# Side-chain swaps in a nanobody against ribosomal protein bS6

The site studied here, on the bacterial small ribosomal subunit protein bS6, posed a mixed chemical problem. Its strands and loops presented aliphatic and aromatic side chains interspersed with charged and polar ones, so a binder had to cover nonpolar surface without stranding groups that need water or a hydrogen-bond partner. Every structure and binding outcome below came from computation, not from measurement.

Target sequence: MLTEYEMVTLFHPRLDEEGVEQVSQWLQDRIASLGGEDITVIPWGRRKLAYPIQKQLEATYIQIDFKLDGSRVAELTRAMRIHEDIMRQLVVRKQDL

Starting nanobody (VHH): EVQLQASGGGLVQPGGSLRLSCAASGISSIGYDMSWYRQAPGKQREVVATIAVAIGPNYQDSVEGRFTISRDMAKNTVYLQMNSLKPEDTAVYFCNAEDMRYEGRDYWGQGTQVTVSS

Modelled complex:
Amino acid sequence: MLTEYEMVTLFHPRLDEEGVEQVSQWLQDRIASLGGEDITVIPWGRRKLAYPIQKQLEATYIQIDFKLDGSRVAELTRAMRIHEDIMRQLVVRKQDL
Amino acid sequence: EVQLQASGGGLVQPGGSLRLSCAASGISSIGYDMSWYRQAPGKQREVVATIAVAIGPNYQDSVEGRFTISRDMAKNTVYLQMNSLKPEDTAVYFCNAEDMRYEGRDYWGQGTQVTVSS
């Protein structure tokens, strides 16, 4: 039913700490609204990009781990894609290491 | 224990192809930028290609169009497809995993020799 996911989100560097927290909370609320569980936020901090995205040389990275029904992942990524402060995202199933 | 195991090197004629593999264990696939480096005799180690988390591949100018870096997240393995090989590509190739969560921590695989000779 629920699958474990790891997600990395790159936020536009114009966001300050308060802005990052607000968008991070919005993401968590969105995951929960889709029936997501066990949501954990792991900030990576501001990092230089391997190449420019939207003319930016850096971004704020946040990892969010969660459980969610796989059929709802597209709804989550669609909401993120239209958010003006989210530059990139990657969602993968959690694998044993 | 974090381990990176690089393989796929060999001897090939100019114009030939090789595919390098780097299998990672002990690390999460999402938390690391993966790169291939190479070091020719008497030269400094240089980055050849990087596949960055959520961003994608980036290449050294001299290999762009000939080499393709790719990543299988489920197998936690990174590949370097090397086409149209030239004698200048002769080097020991190393894979590297840079930890995006803990600044300054990265891991190196053992090298795999690539030799391009006529």

Residues were numbered sequentially along each chain, not by an antibody scheme. All swaps were in the binder, and each design was built from and compared with the best so far, called the reference.

In the starting model, the binder's CDR1 hydrogen-bonded to target E6 through S28 and covered target E6, M7, V8 and V92 with I30. In CDR2, V53 lay against target V8 and W44, I55 against target L10, L49, Y51 and I53, and N58 against target Y51. CDR3 met target W44 through M100 and R101, with M100 also reaching target R47 and Y61. Framework M73 rested on target V92.

## Design 1: G56->V

G56->V was predicted to be very harmful. The CDR2 glycine had only grazed target Y51, and the valine variant could not be placed reliably on the target. Glycine permits backbone angles that a β-branched residue resists, so the swap may have distorted the loop beside I55.

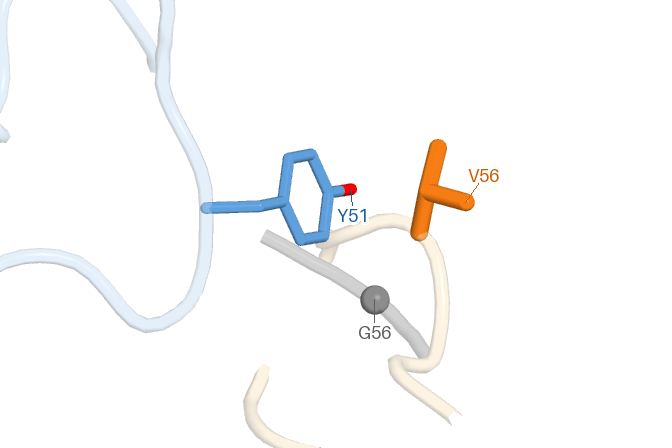
G56->V near target Y51, with the variant laid onto the earlier pose; in close-ups, the old side chain is gray, the new one orange and target residues blue. Throughout, dashed lines are the polar contacts of just the one model drawn; some don't hold up in repeat predictions, and the text doesn't count them.

## Design 2: R101->S + Y102->W

With R101->S + Y102->W in CDR3, the modelled interaction became much weaker. R101 had lain against target W44, while Y102 had hardly reached target R47. No trustworthy pose emerged. Serine would cover little of an indole ring, but the bulkier tryptophan could also have been responsible.

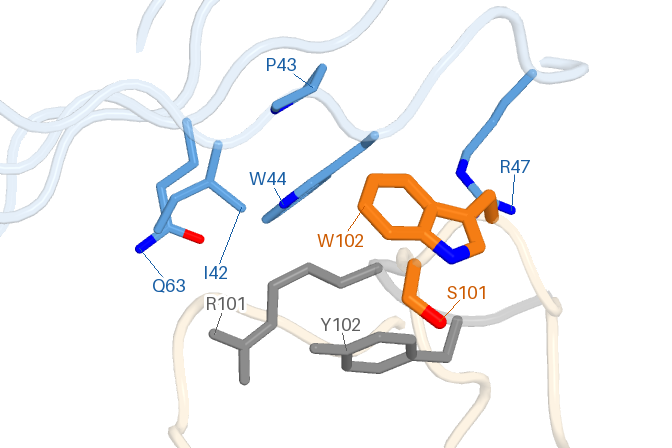
R101->S + Y102->W with target I42, P43, W44, R47 and Q63.

## Design 3: I27->F

I27->F was predicted to be harmless, though no improvement. Both side chains merely brushed target L97, suggesting that this CDR1 position was peripheral. Binder A54 gained contact with target Q89, and the G56 backbone bonded to target Y51, without changing the outcome. The swap was not kept.

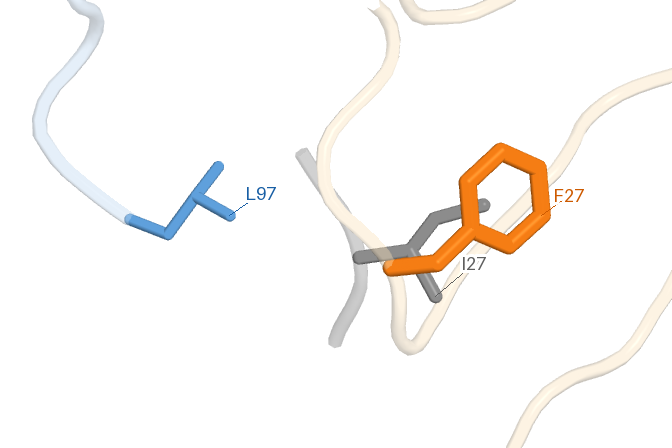
I27->F beside target L97.

## Design 4: G56->D + E103->K

G56->D + E103->K underperformed in silico. G56 in CDR2 and E103 in CDR3 had made only glancing contact with target Y51 and R47, respectively, and the variant's pose was uncertain. Losing glycine's flexibility or placing a positive charge near an arginine could each have cost something.

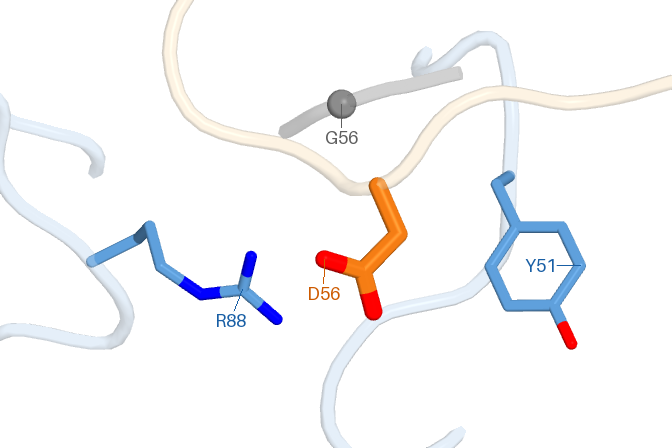
The G56->D swap with target Y51 and R88.

## Design 5: E103->P

E103->P left predicted binding about the same. Proline settled against target R47, which glutamate had scarcely touched, and binder R101 reached target I42. The acidic side chain therefore seemed dispensable, but the added contacts brought no clear benefit and the swap was dropped.

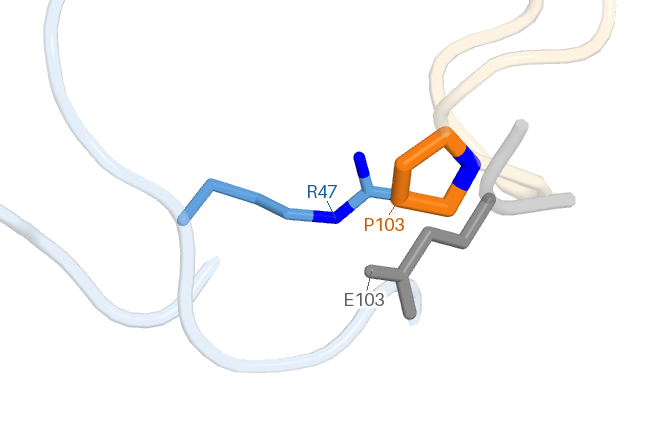
E103->P beside target R47.

## Design 6: G56->D

G56->D alone was predicted to bind far worse. The light contact with target Y51 gave way to a model with no dependable pose, showing that aspartate was damaging without E103->K. Because a charged and a nonpolar replacement had both fared poorly, the position probably needed glycine's small size or backbone freedom.

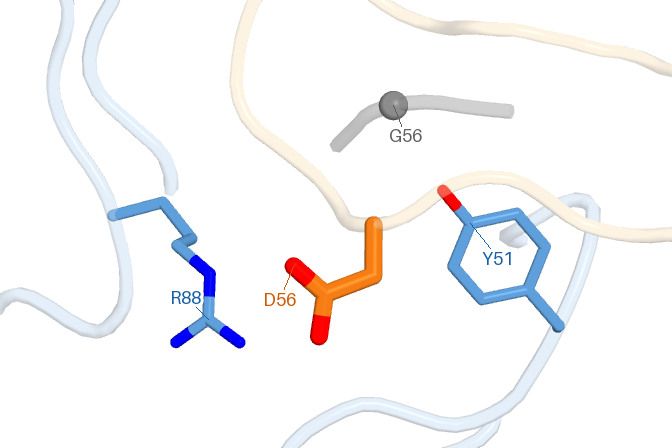
G56->D with target Y51 and R88.

## Design 7: A52->W

A52->W underperformed severely in silico. The CDR2 alanine had been just within reach of target A50, and with tryptophan the complex could not be modelled with confidence. A sparse contact did not necessarily mean free space, and the indole may have crowded the target or its own loop.

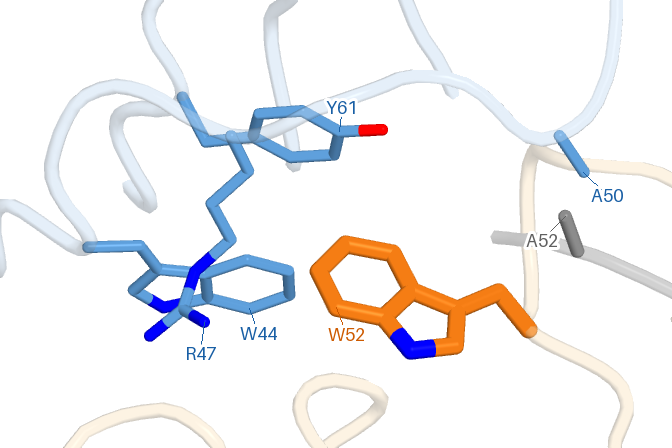
A52->W with target W44, R47, A50 and Y61.

## Design 8: I55->G

I55->G made the modelled interaction far weaker. In CDR2, isoleucine had nestled among target L10, L49, Y51 and I53 while its backbone hydrogen-bonded to Y51. The glycine variant had no reliable pose, consistent with the removal of a hydrophobic anchor.

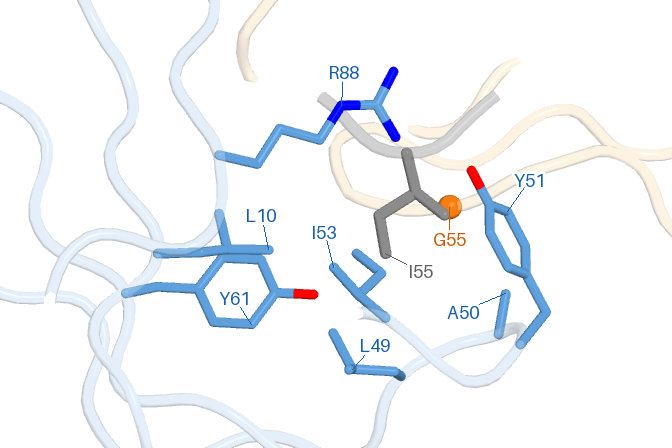
I55->G with target L10, L49, A50, Y51, I53, Y61 and R88.

## Design 9: G31->A + Y102->R

G31->A + Y102->R was predicted to be helpful. In CDR1, alanine rested on target W44, which glycine had only skimmed. In CDR3, arginine made no persistent target contact, whereas tyrosine had grazed target R47. Binder S29 and the I30 backbone gained hydrogen bonds to target E6, and M100 lost contact with target Y61. A methyl group against the indole was a plausible benefit, but neither swap was tested alone. Both entered the new reference.

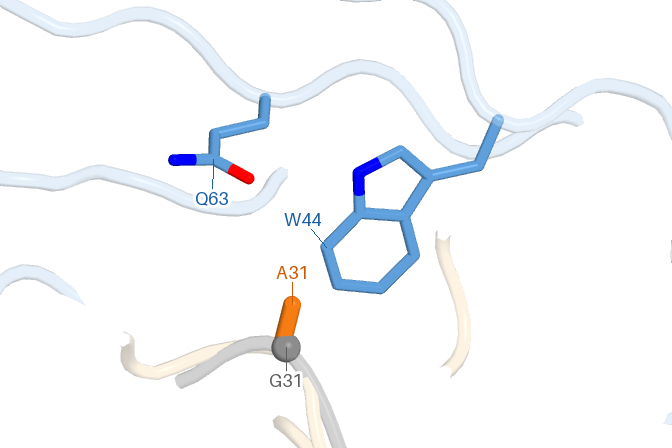
The G31->A swap with target W44 and Q63.

## Design 10: S28->Y

S28->Y outperformed the reference in silico. By this stage the CDR1 serine made only marginal contact with target E6 and L97. Tyrosine lay against both and hydrogen-bonded to E6, its ring and hydroxyl apparently suiting a spot that mixed a leucine with a carboxylate.

Binder S29 and I30 gave up their bonds to target E6. Meanwhile, A54 met target Q89, M100 packed against target R47, and the G56 backbone bonded to target Y51. Y28 was carried forward.

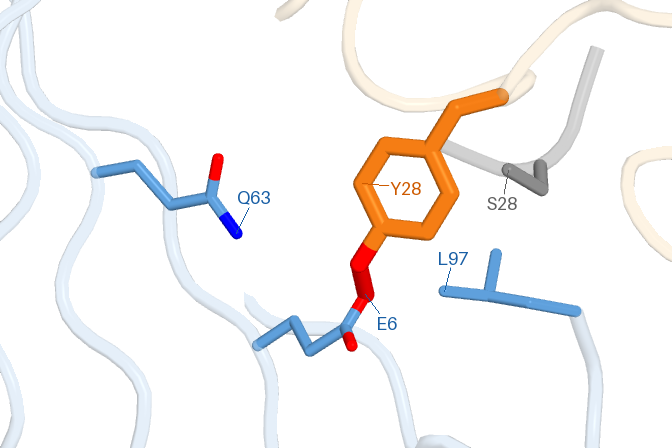
S28->Y with target E6, Q63 and L97, with the old binder laid onto the new pose.

## Design 11: R101->K

R101->K was predicted to bind worse. Lysine preserved the charge and the contact with target W44, but the CDR3 backbone bond from this position to target R47 disappeared. In CDR1, Y28 left target E6 and L97, while S29 and I30 resumed bonding to E6. Arginine's flat guanidinium group may have positioned the loop against the indole in a way that charge alone could not.

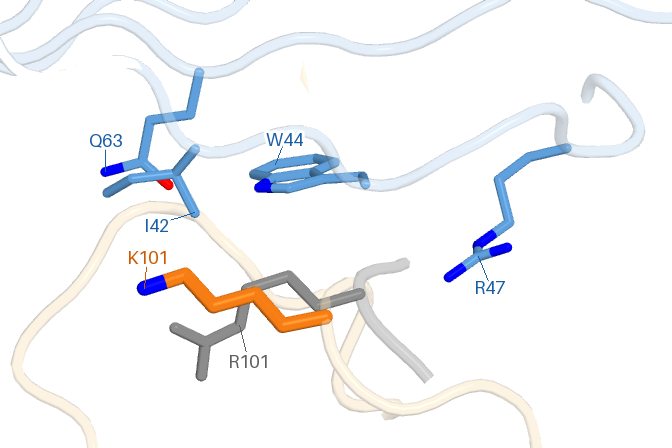
R101->K with target I42, W44, R47 and Q63.

## Design 12: A52->G + I55->G

A52->G + I55->G was predicted to be strongly harmful. In CDR2, A52 had lightly touched target A50 and Y51, and I55 had covered target L10, Y51 and I53. No credible pose remained. I55->G had already been very damaging alone, so this design revealed little about glycine at position 52.

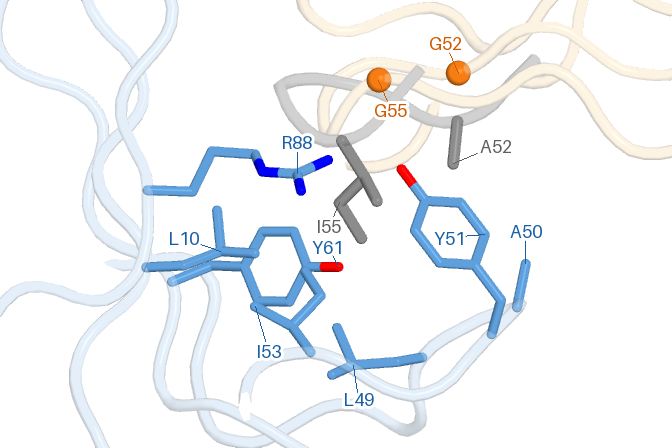
A52->G + I55->G with target L10, L49, A50, Y51, I53, Y61 and R88.

## Design 13: I55->L + R101->E

The modelled interaction weakened sharply with I55->L + R101->E. Leucine retained target Y51 and I53 but traded L10 for A50. Glutamate only skirted target I42, W44 and Q63, losing arginine's close contact with W44 and the backbone bond to R47. Binder Y28 also released target E6, and A54 left target Q89. Altered branching in CDR2 and charge reversal in CDR3 were both possible causes.

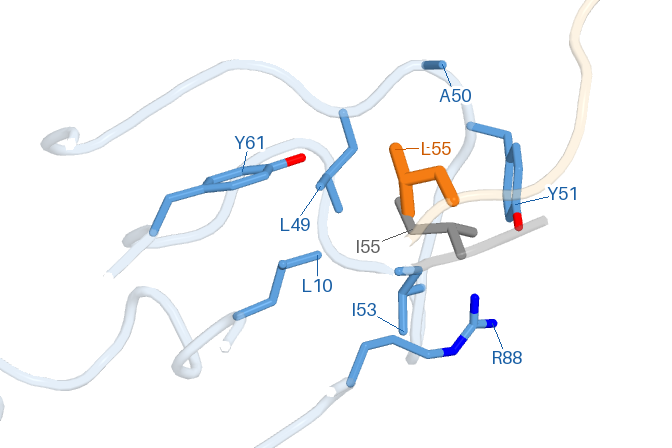
The I55->L swap with target L10, L49, A50, Y51, I53, Y61 and R88.

## Design 14: A54->L

A54->L was predicted to bind much worse. The CDR2 alanine had contacted only target Q89. Leucine reached target V8, T9, L10 and L90 as well, and its backbone bonded to target R88. However, binder Y28 lost target E6 and L97, where S29 and I30 took over. The larger side chain may have shifted the whole binder, enriching one patch at another's expense.

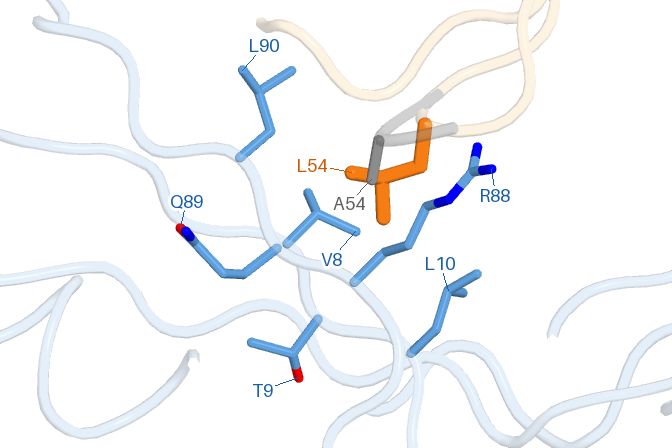
A54->L with target V8, T9, L10, R88, Q89 and L90.

## Design 15: Y28->K + N58->F

Y28->K + N58->F underperformed the reference in silico. Despite its complementary charge, the CDR1 lysine hardly engaged target E6 and likewise lost tyrosine's hold on target L97. In CDR2, phenylalanine kept asparagine's contact with target Y51 and added target A50. Binder A54, G56 and M100 lost their links to target Q89, Y51 and Y61, respectively. Removing the tyrosine was a likely cause, although N58->F was never isolated.

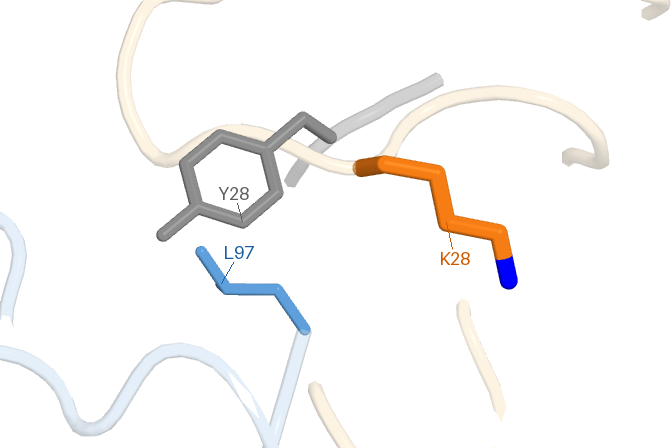
The Y28->K swap near target L97, with the old binder laid onto the new pose.

## Design 16: D33->W

For D33->W, the predicted effect was harmful and large. The CDR1 aspartate had been at the fringe of target A50, whereas tryptophan pressed against target W44 and Y61. Binder Y28 again disengaged from target E6 and L97, replaced there by S29 and I30. As with A54->L, the extra bulk may have pushed the binder out of its better arrangement.

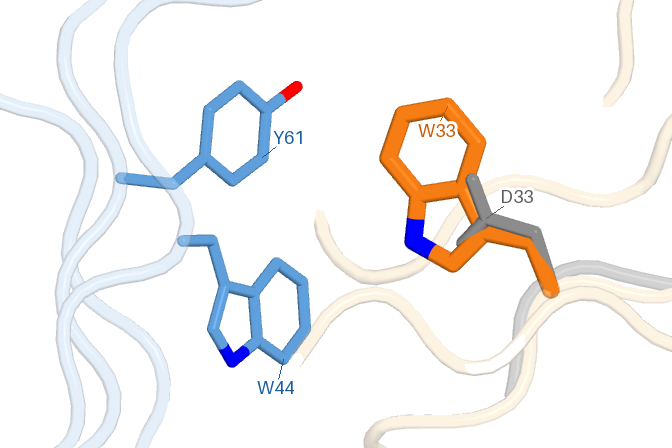
D33->W with target W44 and Y61, with the old binder laid onto the new pose.

## Design 17: G56->M + R101->V

G56->M + R101->V fell far below the reference in silico. G56 in CDR2 had made a backbone bond to target Y51, while R101 in CDR3 had covered target W44 and made one to target R47. The variant's pose was unreliable. Both positions had resisted single swaps earlier, so either change could have sufficed.

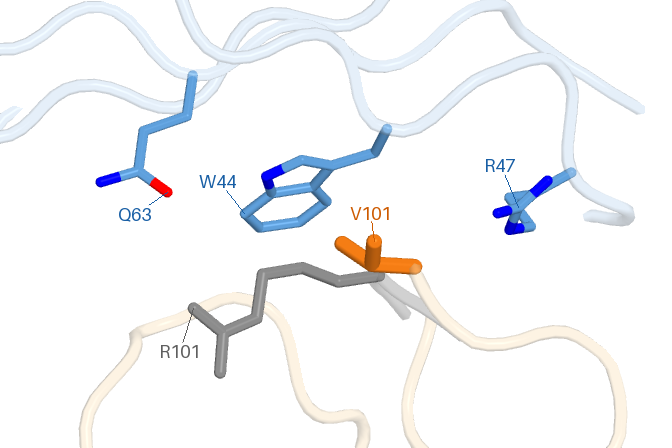
The R101->V swap with target W44, R47 and Q63, with the variant laid onto the earlier pose.

## Design 18: I30->L

With I30->L, the modelled interaction became stronger. Leucine kept this CDR1 position's contacts with target E6, V8 and V92 and extended to target L90. Binder Y28 additionally packed against target Q63 and hydrogen-bonded to it. Moving the branch one carbon outward apparently improved the fit without adding volume. This design became the reference.

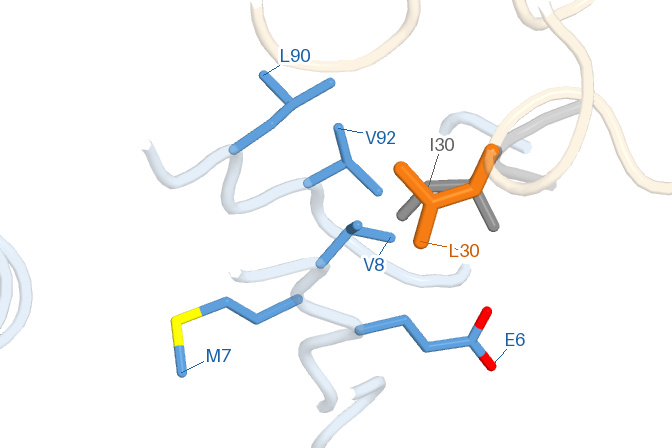
I30->L with target E6, M7, V8, L90 and V92.

## Design 19: L30->F

L30->F was predicted to be harmful. Phenylalanine kept all of leucine's partners and added target M7 and L97, while binder V53 gained target W44. Binder Y28, however, lost both its packing and its hydrogen bond with target Q63. The larger, rigid ring probably disturbed the neighbouring tyrosine, and leucine was retained.

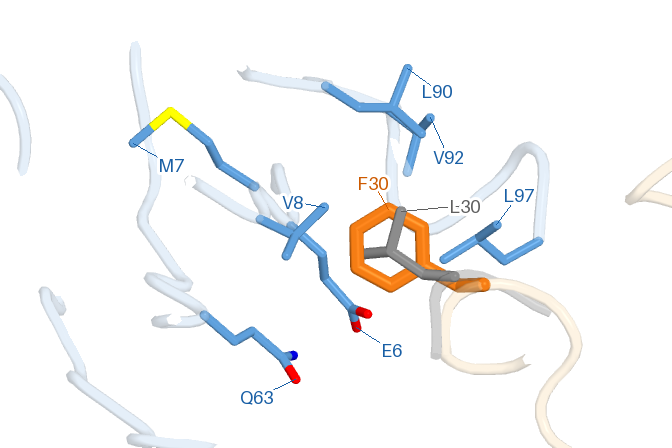
L30->F with target E6, M7, V8, Q63, L90, V92 and L97.

## The final design

Design 18 was the best overall, carrying S28->Y + I30->L + G31->A + Y102->R. It was predicted to bind far better than the starting nanobody, and its interface was modelled with confidence.

Final sequence: EVQLQASGGGLVQPGGSLRLSCAASGIYSLAYDMSWYRQAPGKQREVVATIAVAIGPNYQDSVEGRFTISRDMAKNTVYLQMNSLKPEDTAVYFCNAEDMRREGRDYWGQGTQVTVSS

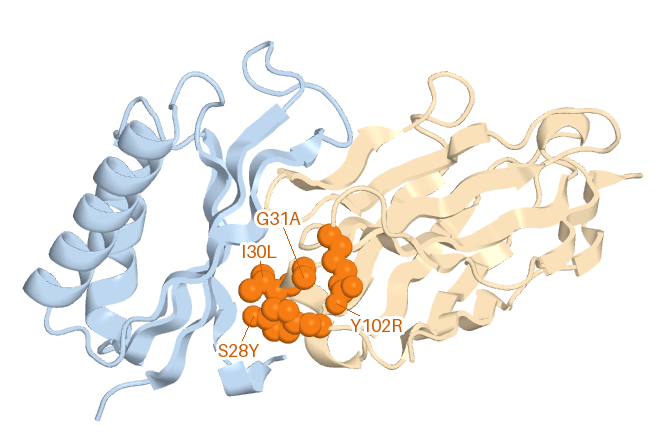
The final complex, with the target pale blue, the binder pale orange and side chains that differ from the start shown as orange spheres.

## What the predictions favored at this site

In CDR1, the predictions favored tyrosine at binder position 28, combining a ring against target L97 with hydrogen bonds to target E6 and Q63. Position 30 preferred leucine to isoleucine or phenylalanine over target V8, L90 and V92. Alanine at 31 fitted against target W44, although its benefit was never separated from that of R102.

In CDR2, they favored a hydrophobic anchor, I55, against target L10, Y51 and I53, flanked by a small A54 and by G56, whose backbone bonded to target Y51. In CDR3, M100 and R101 covered target W44 and made backbone bonds to target R47. M100 was never varied, but even lysine was an inferior substitute for R101.

The models disfavored bulky residues at binder positions 33, 52 and 54, glycine at 55, and every tested replacement of G56. Additional contacts were a poor guide on their own, especially when they came with the loss of Y28's hold on the target.